Side-chain swaps in a minibinder against curlin subunit CsgB

The target is the curlin subunit CsgB from Alishewanella, possibly a single domain of it: MGVAEVSANDASISLAQLLDRHGNSNALVILQRGTVNSADVTQSGLANVAELQQIGMLNEIALQQAGVGNQASVRQVGFGNQANLAQLGNANAISLEQWGGQSFDLTQIGNGIEISIVQY

The starting binder has 65 residues: NEDEEVESEFELPDGIFIKLKGGEWKIVEKEEDEENGRMKLVFEAVDDDGKKKRVEIFIKKKKNN

Predicted complex (target, then binder):
Amino acid sequence: MGVAEVSANDASISLAQLLDRHGNSNALVILQRGTVNSADVTQSGLANVAELQQIGMLNEIALQQAGVGNQASVRQVGFGNQANLAQLGNANAISLEQWGGQSFDLTQIGNGIEISIVQY
Amino acid sequence: NEDEEVESEFELPDGIFIKLKGGEWKIVEKEEDEENGRMKLVFEAVDDDGKKKRVEIFIKKKKNN
């Protein structure tokens, strides 16, 4: 396990391709547009999937997925959005969309819970 | 710092814990559909510039009967 901070201007490998090659491995796709966007991701377990998109400046994501089959989709648009998310358990799903300078901390401990959040 | 910006913490059903910053957040809408395992929560606050802020949260249990 290491710090999974990834900054990429263009996504190159789809999550489906990563999962196909590694079976139940974890998958991570990060798309960053703009400047000084940061994503720190820790995935422990199997088949956890994270899709992160940051558009703008100074947006930050900290994501922890621990367990089996957790999904996270985070889209930050604007300046200074901050998300701190943790999924602990199995088959949980989070979809977070932040518009303009929002802050959101969420911890999910459970199984089979889908959460959609929009901040504007 | 009682004079500083307020943080709001909410404990939601099924092990969900959230924290919202940047104002005093209030729940302005709560809808539950226990038969289908769904919940909608809407939070609102006003920031220091008087701008209205809104968080919409939709929760669904995948299939635990």
């Amino acid at each position: 396990m290491g710090v999974a901070e990834v900054s990429a201007n263009d996504a190159s490998i789809s999550l489906a391709q990563l999962l196909d090659r590694h079976g139940n491995s974890n998958a991570l796709v990060i798309l960053q547009r703009g400047t000084v966007n940061s994503a720190d991701v820790t995935q422990s377990g199997l088949a956890n999937v994270a899709e992160l998109q940051q558009i703008g400046m100074l947006n930050e994501i900290a994501l922890q997925q621990a367990g089996v089959g957790n999904q996270a989709s985070v889209r930050q648009v604007g300046f200074g959005n901050q998300a701190n998310l943790a999924q602990l358990g199995n088959a949980n799903a989070i979809s977070l969309e932040q518009w303009g300078g929002q802050s959101f901390d969420l911890t999910q401990i459970g199984n089979g819970i889908e959460i959609s959040i929009v901040q504007y | 710092n009682e004079d500083e910006e307020v943080e709001s913490e909410f404990e939601l059903p099924d092990g969900i814990f959230i924290k919202l910053k940047g104002g005093e957040w209030k729940i302005v809408e709560k809808e539950e559909d226990e038969e289908n395992g769904r919940m909608k929560l809407v939070f609102e606050a006003v920031d220091d510039d008087g701008k209205k802020k809104r968080v919409e949260i939709f929760i669904k249990k995948k299939k635990n009967n």

The site lies mainly on two strands at the target's C-terminal end, Gln102 to Ile109 and Ile113 to Tyr120. The binder pairs its second strand with the former and its fifth with the latter through backbone hydrogen bonds. Between those bonds, binder Ile16, Ile18, Leu20, Ile57 and Ile59 meet a hydrophobic patch made of target Phe104, Leu106, Ile115 and Ile117.

All structures and outcomes here are computed, and none has been confirmed by experiment. Each round swaps one or two binder residues in the best design so far, which I call the reference.

Round 1 makes Gly15→Met and Phe58→Ala. Judged against the reference, the variant's predicted hold on the target is looser. Both original residues bond through their backbones, loop residue Gly15 to target Ile109 and fifth-strand Phe58 to target Ser116. The variant cannot be placed reliably, so its contacts are unknown. The loop may need glycine's flexibility, or alanine may support the strand poorly.

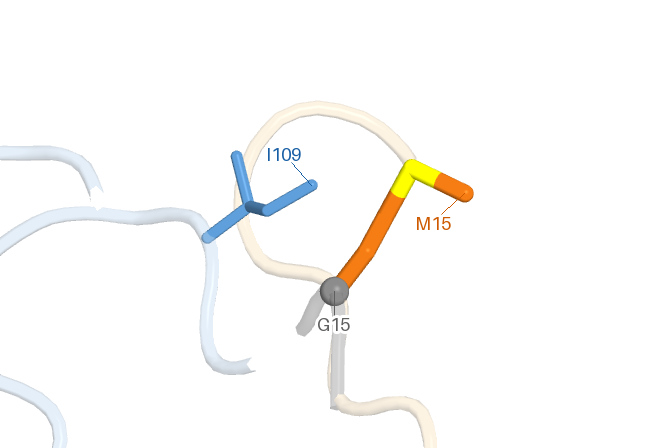
Gly15→Met beside target Ile109, with the old side chain gray, the new one orange and target residues blue. Each close-up shows one of several predicted models, with close polar atoms joined by dashes; a bond that most other predictions lack is treated as absent in the text.

Round 2 puts Asp14→Leu and Gly15→Leu into that loop. The prediction flags a possible large loss of affinity. Asp14 had rested against target Ile113, next to the bond between Gly15 and target Ile109, and now no trustworthy pose emerges. Leucines look like reasonable partners for two isoleucines, but I suspect that replacing glycine strains the loop, though the two swaps cannot be separated.

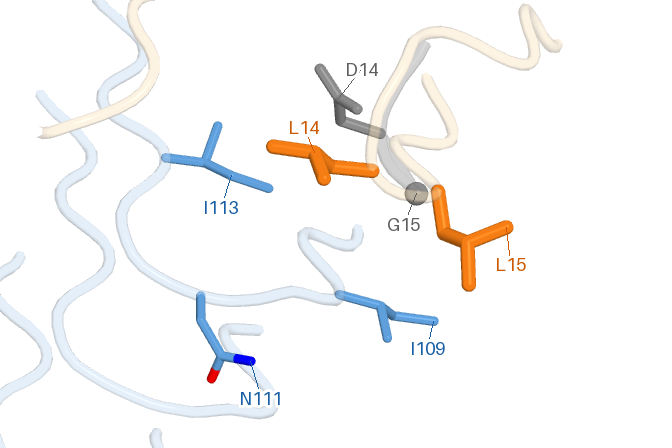
Asp14→Leu and Gly15→Leu with target Ile109, Asn111 and Ile113.

Round 3 combines Ile18→Arg with Glu56→Met. Relative to the reference, the pair is predicted to be very detrimental to binding. Ile18, on the second strand, lay against target Phe104 and Leu106, while Glu56, on the fifth, paired with the backbone of target Val118. The new arrangement is uncertain, but pushing a charged arginine into the hydrophobic patch is a plausible cost.

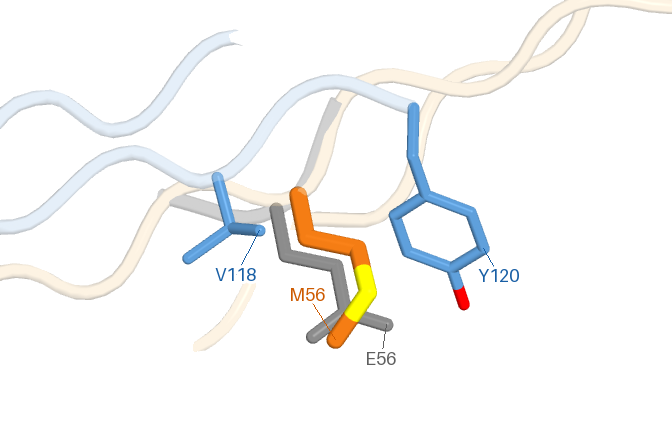
Glu56→Met with target Val118 and Tyr120.

Round 4 tries Phe17→Tyr and Ile59→Ala. The computed affinity comes out far behind the reference, with no dependable placement of the binder. Phe17 had a backbone bond to target Thr107, which tyrosine could in principle keep. Ile59 covered target Ile115, and alanine might leave a hollow there, although either swap could be responsible.

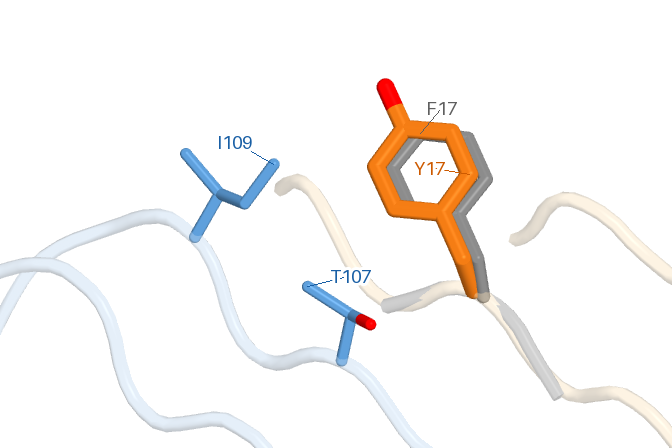
Phe17→Tyr with target Thr107 and Ile109.

Round 5 changes neighbours on the second strand, Phe17→His and Ile18→Pro. Predicted binding is far worse than that of the reference. The old pair supplied the backbone bond to target Thr107 and the packing against target Phe104 and Leu106. There is no reliable new pose to inspect, but proline lacks an amide hydrogen and fits strands badly, so it may disrupt the sheet.

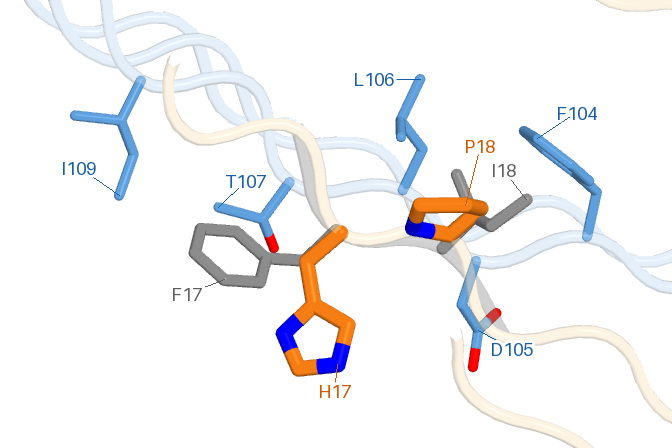
Phe17→His and Ile18→Pro with target Phe104, Asp105, Leu106, Thr107 and Ile109.

Round 6 makes Lys21→Ile and Lys53→Leu. The modelled hold is much looser, so the starting design remains the reference. On the second strand Lys21 only grazed target Ser103 and Asp105, as Lys53 on the fifth did target Gln102 and Tyr120. Such light contacts don't explain why the variant finds no convincing pose, though these polar surroundings may suit hydrophobic residues poorly.

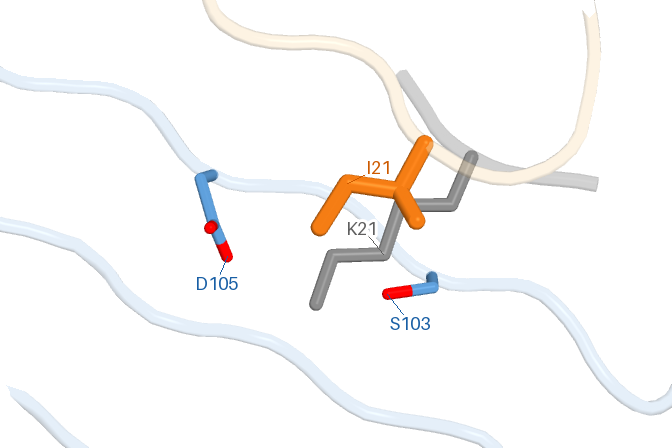
Lys21→Ile with target Ser103 and Asp105.

Round 7 makes Glu4→Asp and Trp25→His. The prediction flags a possible gain in affinity, and both swaps enter the reference. Both positions lie in loops, and neither keeps up a contact with the target before or after. Shortening an acid and trading a bulky aromatic for a smaller, more polar ring might help the binder's own fold, but the contacts offer no explanation.

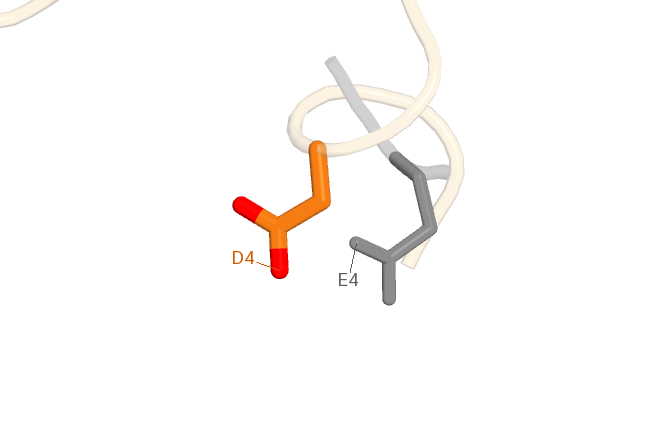
Glu4→Asp, with the old binder laid onto the new pose and no target residue near enough to draw.

Round 8 brings Arg54→Tyr and Val55→Thr to the fifth strand. Together they are expected to benefit binding, and both are carried forward. Tyr54 keeps the backbone bond and packing with target Tyr120, while giving up a further hydrogen bond that arginine made to it. Thr55 still lies against target Gln119, but now also hydrogen bonds to it and touches target Phe104. Elsewhere, binder Lys62 loses its bond to the backbone of target Ala91 and its packing against target Glu114. Threonine offers valine's branched shape with a hydroxyl, which seems apt between a ring and an amide, but its share of the gain is not isolated.

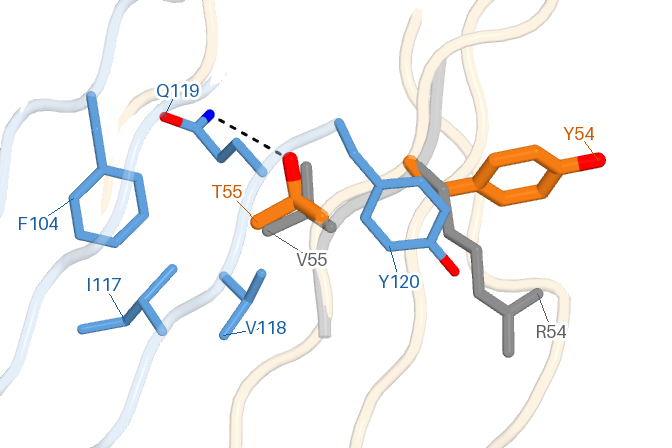
Arg54→Tyr and Val55→Thr with target Phe104, Gln119 and Tyr120 and neighbouring residues.

Round 9 pairs Ile18→Thr with Ile59→Leu. Set against the updated reference, predicted affinity comes out far behind. Thr18 trades packing against target Phe104 for a hydrogen bond to the backbone of target Asp105, while Leu59 meets target Ile115 as isoleucine did. Binder Gly15 also loses its bond to target Ile109, and binder Lys61 leaves target Ile113. My reading is that a polar contact is a poor exchange for covering Phe104, though leucine may contribute.

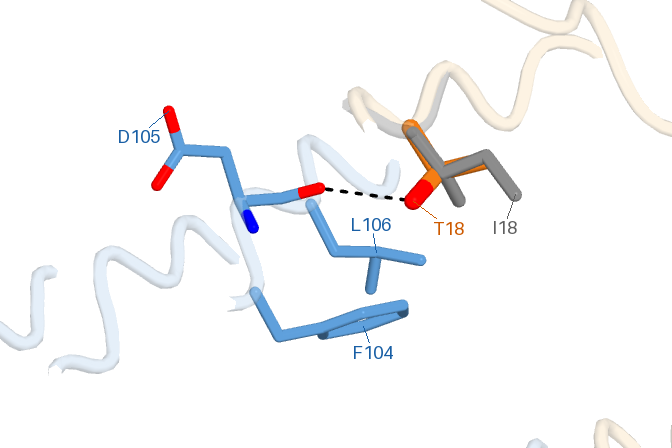
Ile18→Thr with target Phe104, Asp105 and Leu106.

Round 10 makes Glu56→Leu and Phe58→Thr. Computed binding is on par with the reference, which stays. The backbone bonds to target Val118 and Ser116 both survive. Leu56 drops glutamate's hydrogen bond and packing with target Tyr120, while binder Lys62 regains target Glu114. These two positions appear to work mostly through the main chain.

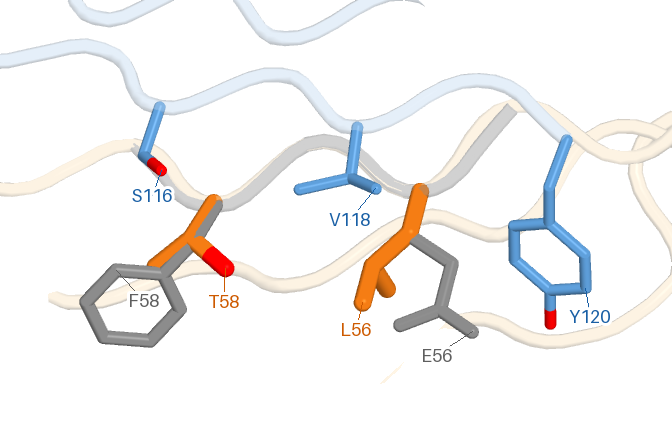
Glu56→Leu and Phe58→Thr with target Ser116, Val118 and Tyr120.

Round 11 changes two loop residues, Asp14→Thr and Lys63→Leu. The predicted hold is looser than the reference's. Threonine, like aspartate in this reference, merely brushes target Ile109 and Ile113, and position 63 has no lasting contact either way. Binder Ile16 picks up target Leu106 while binder Lys61 loses target Ile113, an exchange that doesn't clearly account for the decline.

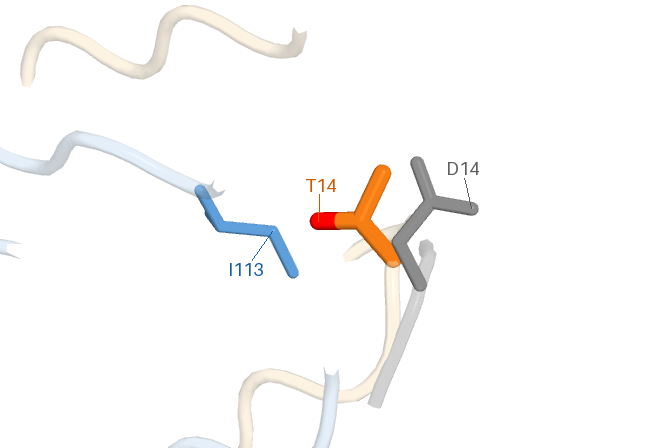
Asp14→Thr beside target Ile113.

Round 12 makes Ile57→Leu alone. The prediction suggests little or no change in affinity, and the swap is not kept. Isoleucine reaches both target Phe104 and Ile117 from the fifth strand, whereas leucine reaches only Ile117. Binder Phe17 meanwhile settles against target Thr107, which may compensate. A differently branched aliphatic residue seems acceptable here.

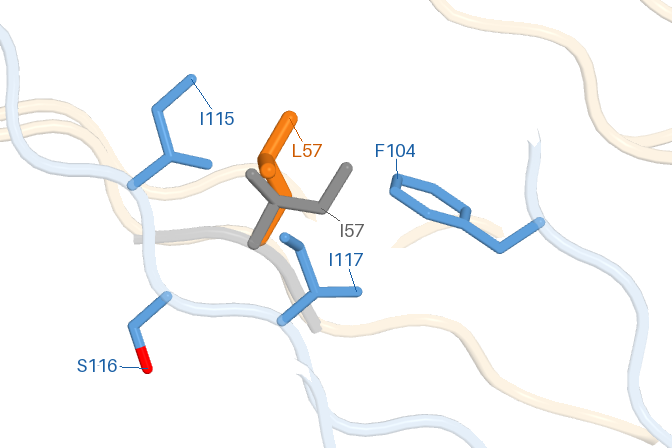
Ile57→Leu with target Phe104, Ile115, Ser116 and Ile117.

Round 13 tries Ile57→His. This is predicted to be highly detrimental to binding relative to the reference. Where isoleucine bridged target Phe104 and Ile117, histidine leaves the complex without a credible pose. Since leucine is tolerated, the likely trouble is burying a rigid, polar ring among side chains that cannot satisfy its nitrogens.

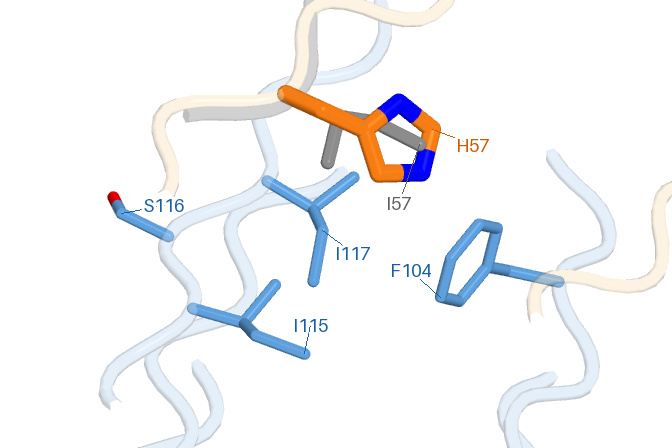
Ile57→His with target Phe104, Ile115, Ser116 and Ile117.

Round 14 makes Lys53→Arg. Modelled affinity comes out even with the reference, so lysine stays. Lysine hydrogen bonds to the backbone of target Gly101, and arginine to that of target Gly100 instead. One long, positively charged donor apparently serves as well as the other.

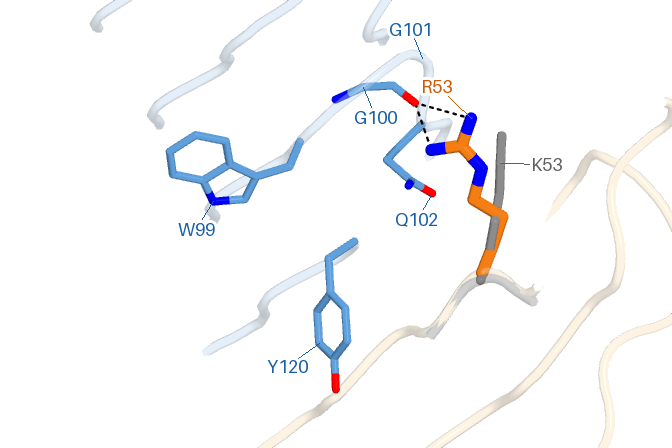
Lys53→Arg with target Trp99, Gly100, Gly101, Gln102 and Tyr120.

Round 15 makes Phe58→Leu. Predicted binding matches that of the reference, which is unchanged. Either residue makes the backbone bond to target Ser116. With threonine also accepted in round 10, the aromatic ring looks dispensable, although that does not clear the alanine of round 1.

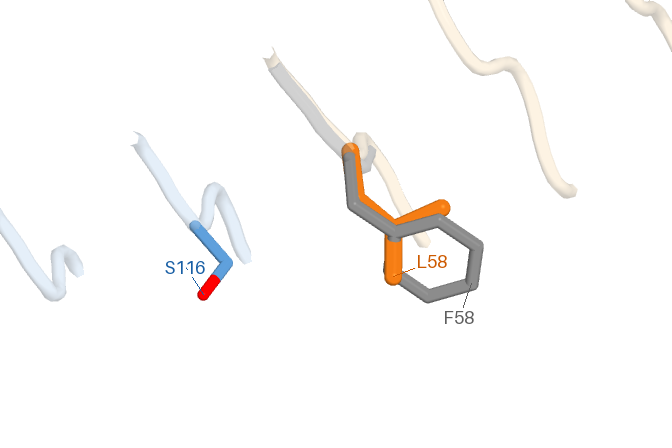
Phe58→Leu beside target Ser116.

Round 16 puts Lys19→His on the second strand. Judged against the reference, the computed hold is looser. Both residues pair with the backbone of target Asp105 and lie against that residue, so the contacts don't distinguish them. Perhaps lysine's positive charge complements the aspartate in a way that a mostly neutral histidine cannot.

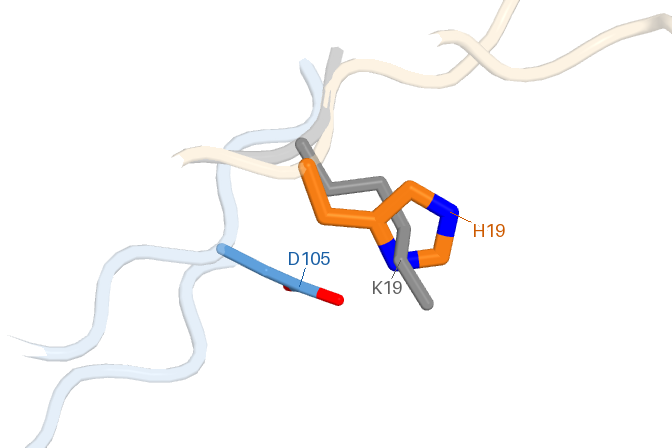
Lys19→His beside target Asp105.

Round 17 combines Ile18→Phe and Tyr54→Met. The prediction points to about the same affinity, and neither is adopted. Phe18 touches target Leu106 as well as Phe104, where isoleucine in this reference touches only Phe104. Met54 preserves the backbone bond and packing with target Tyr120. Unless opposing effects cancel, position 18 has room for a larger hydrophobic residue and position 54 need not be aromatic.

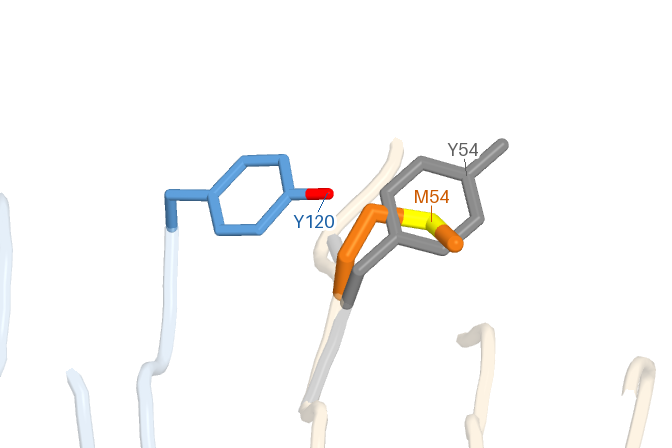
Tyr54→Met beside target Tyr120.

Round 18 makes Asp14→Tyr. The swap is predicted to benefit binding, and the variant becomes the reference. Aspartate only skimmed target Ile109 and Ile113, whereas tyrosine rests properly against Ile113. Binder Ile16 also regains target Leu106, and binder Lys62 recovers its contacts with target Ala91 and Glu114. A broad ring probably covers the isoleucine better than a short polar side chain can. The earlier leucine and threonine each came with a second swap, so neither is a clean comparison.

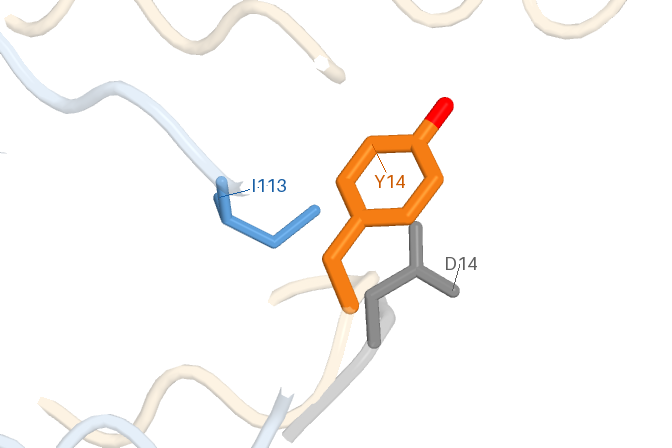
Asp14→Tyr beside target Ile113.

Round 19 makes Gly15→Val. Predicted affinity comes out far behind the reference, so glycine stays. The backbone bond to target Ile109 persists, and binder Phe17 and Ile59 even gain packing against target Thr107 and Ile115, respectively, so the contacts don't explain the loss. The loop may need a backbone conformation that glycine adopts more easily, which would also fit the methionine and leucine variants.

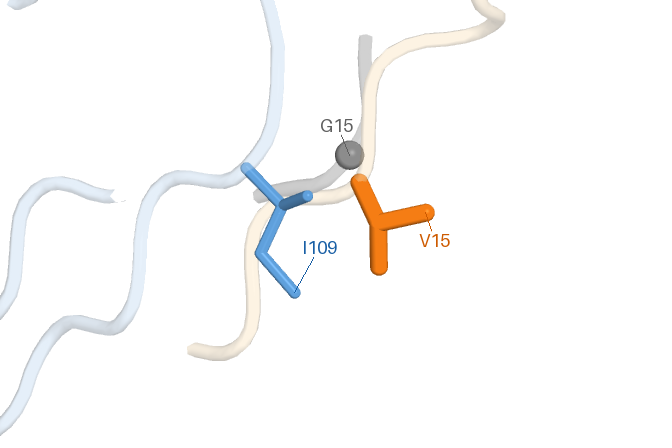
Gly15→Val beside target Ile109.

The best design is that of round 18, carrying Glu4→Asp, Asp14→Tyr, Trp25→His, Arg54→Tyr and Val55→Thr. It is predicted to bind far better than the start, and its interface is modelled with confidence.

Its sequence is: NEDDEVESEFELPYGIFIKLKGGEHKIVEKEEDEENGRMKLVFEAVDDDGKKKYTEIFIKKKKNN

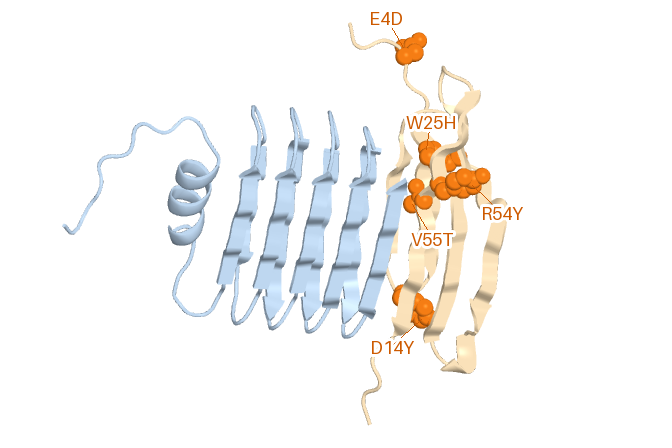
The whole final complex, with the target pale blue, the binder pale orange and the side chains that differ from the start as orange spheres.

For this target, the predictions favor a binder that pairs with both strands at once. Binder positions 15, 17 and 19 bond to the backbones of target Ile109, Thr107 and Asp105, while positions 54, 56, 58, 60 and 62 follow the other strand from target Tyr120 back to Gly112. Side chains at 54, 56 and 58 have some latitude. The hydrophobic patch seems more demanding, and is covered by binder Ile16, Ile18, Leu20 and Ile57, with phenylalanine apparently acceptable at 18 and leucine at 57.

Around that core, the predictions favor tyrosine at 14 against target Ile113, glycine at 15, lysine at 19 beside target Asp105, and lysine or arginine at 53. Tyr54 with Thr55 helps as a pair near target Gln119 and Tyr120, as does Asp4 with His25 away from the interface. The clearest things to avoid are valine at 15 and histidine at 57 or 19, each tested alone. On the weaker evidence of paired swaps, the predictions also disfavor other bulky residues at 15, polar or charged residues or proline at 18, replacing Ile59, and making the flanking lysines at 21, 53 and 63 hydrophobic.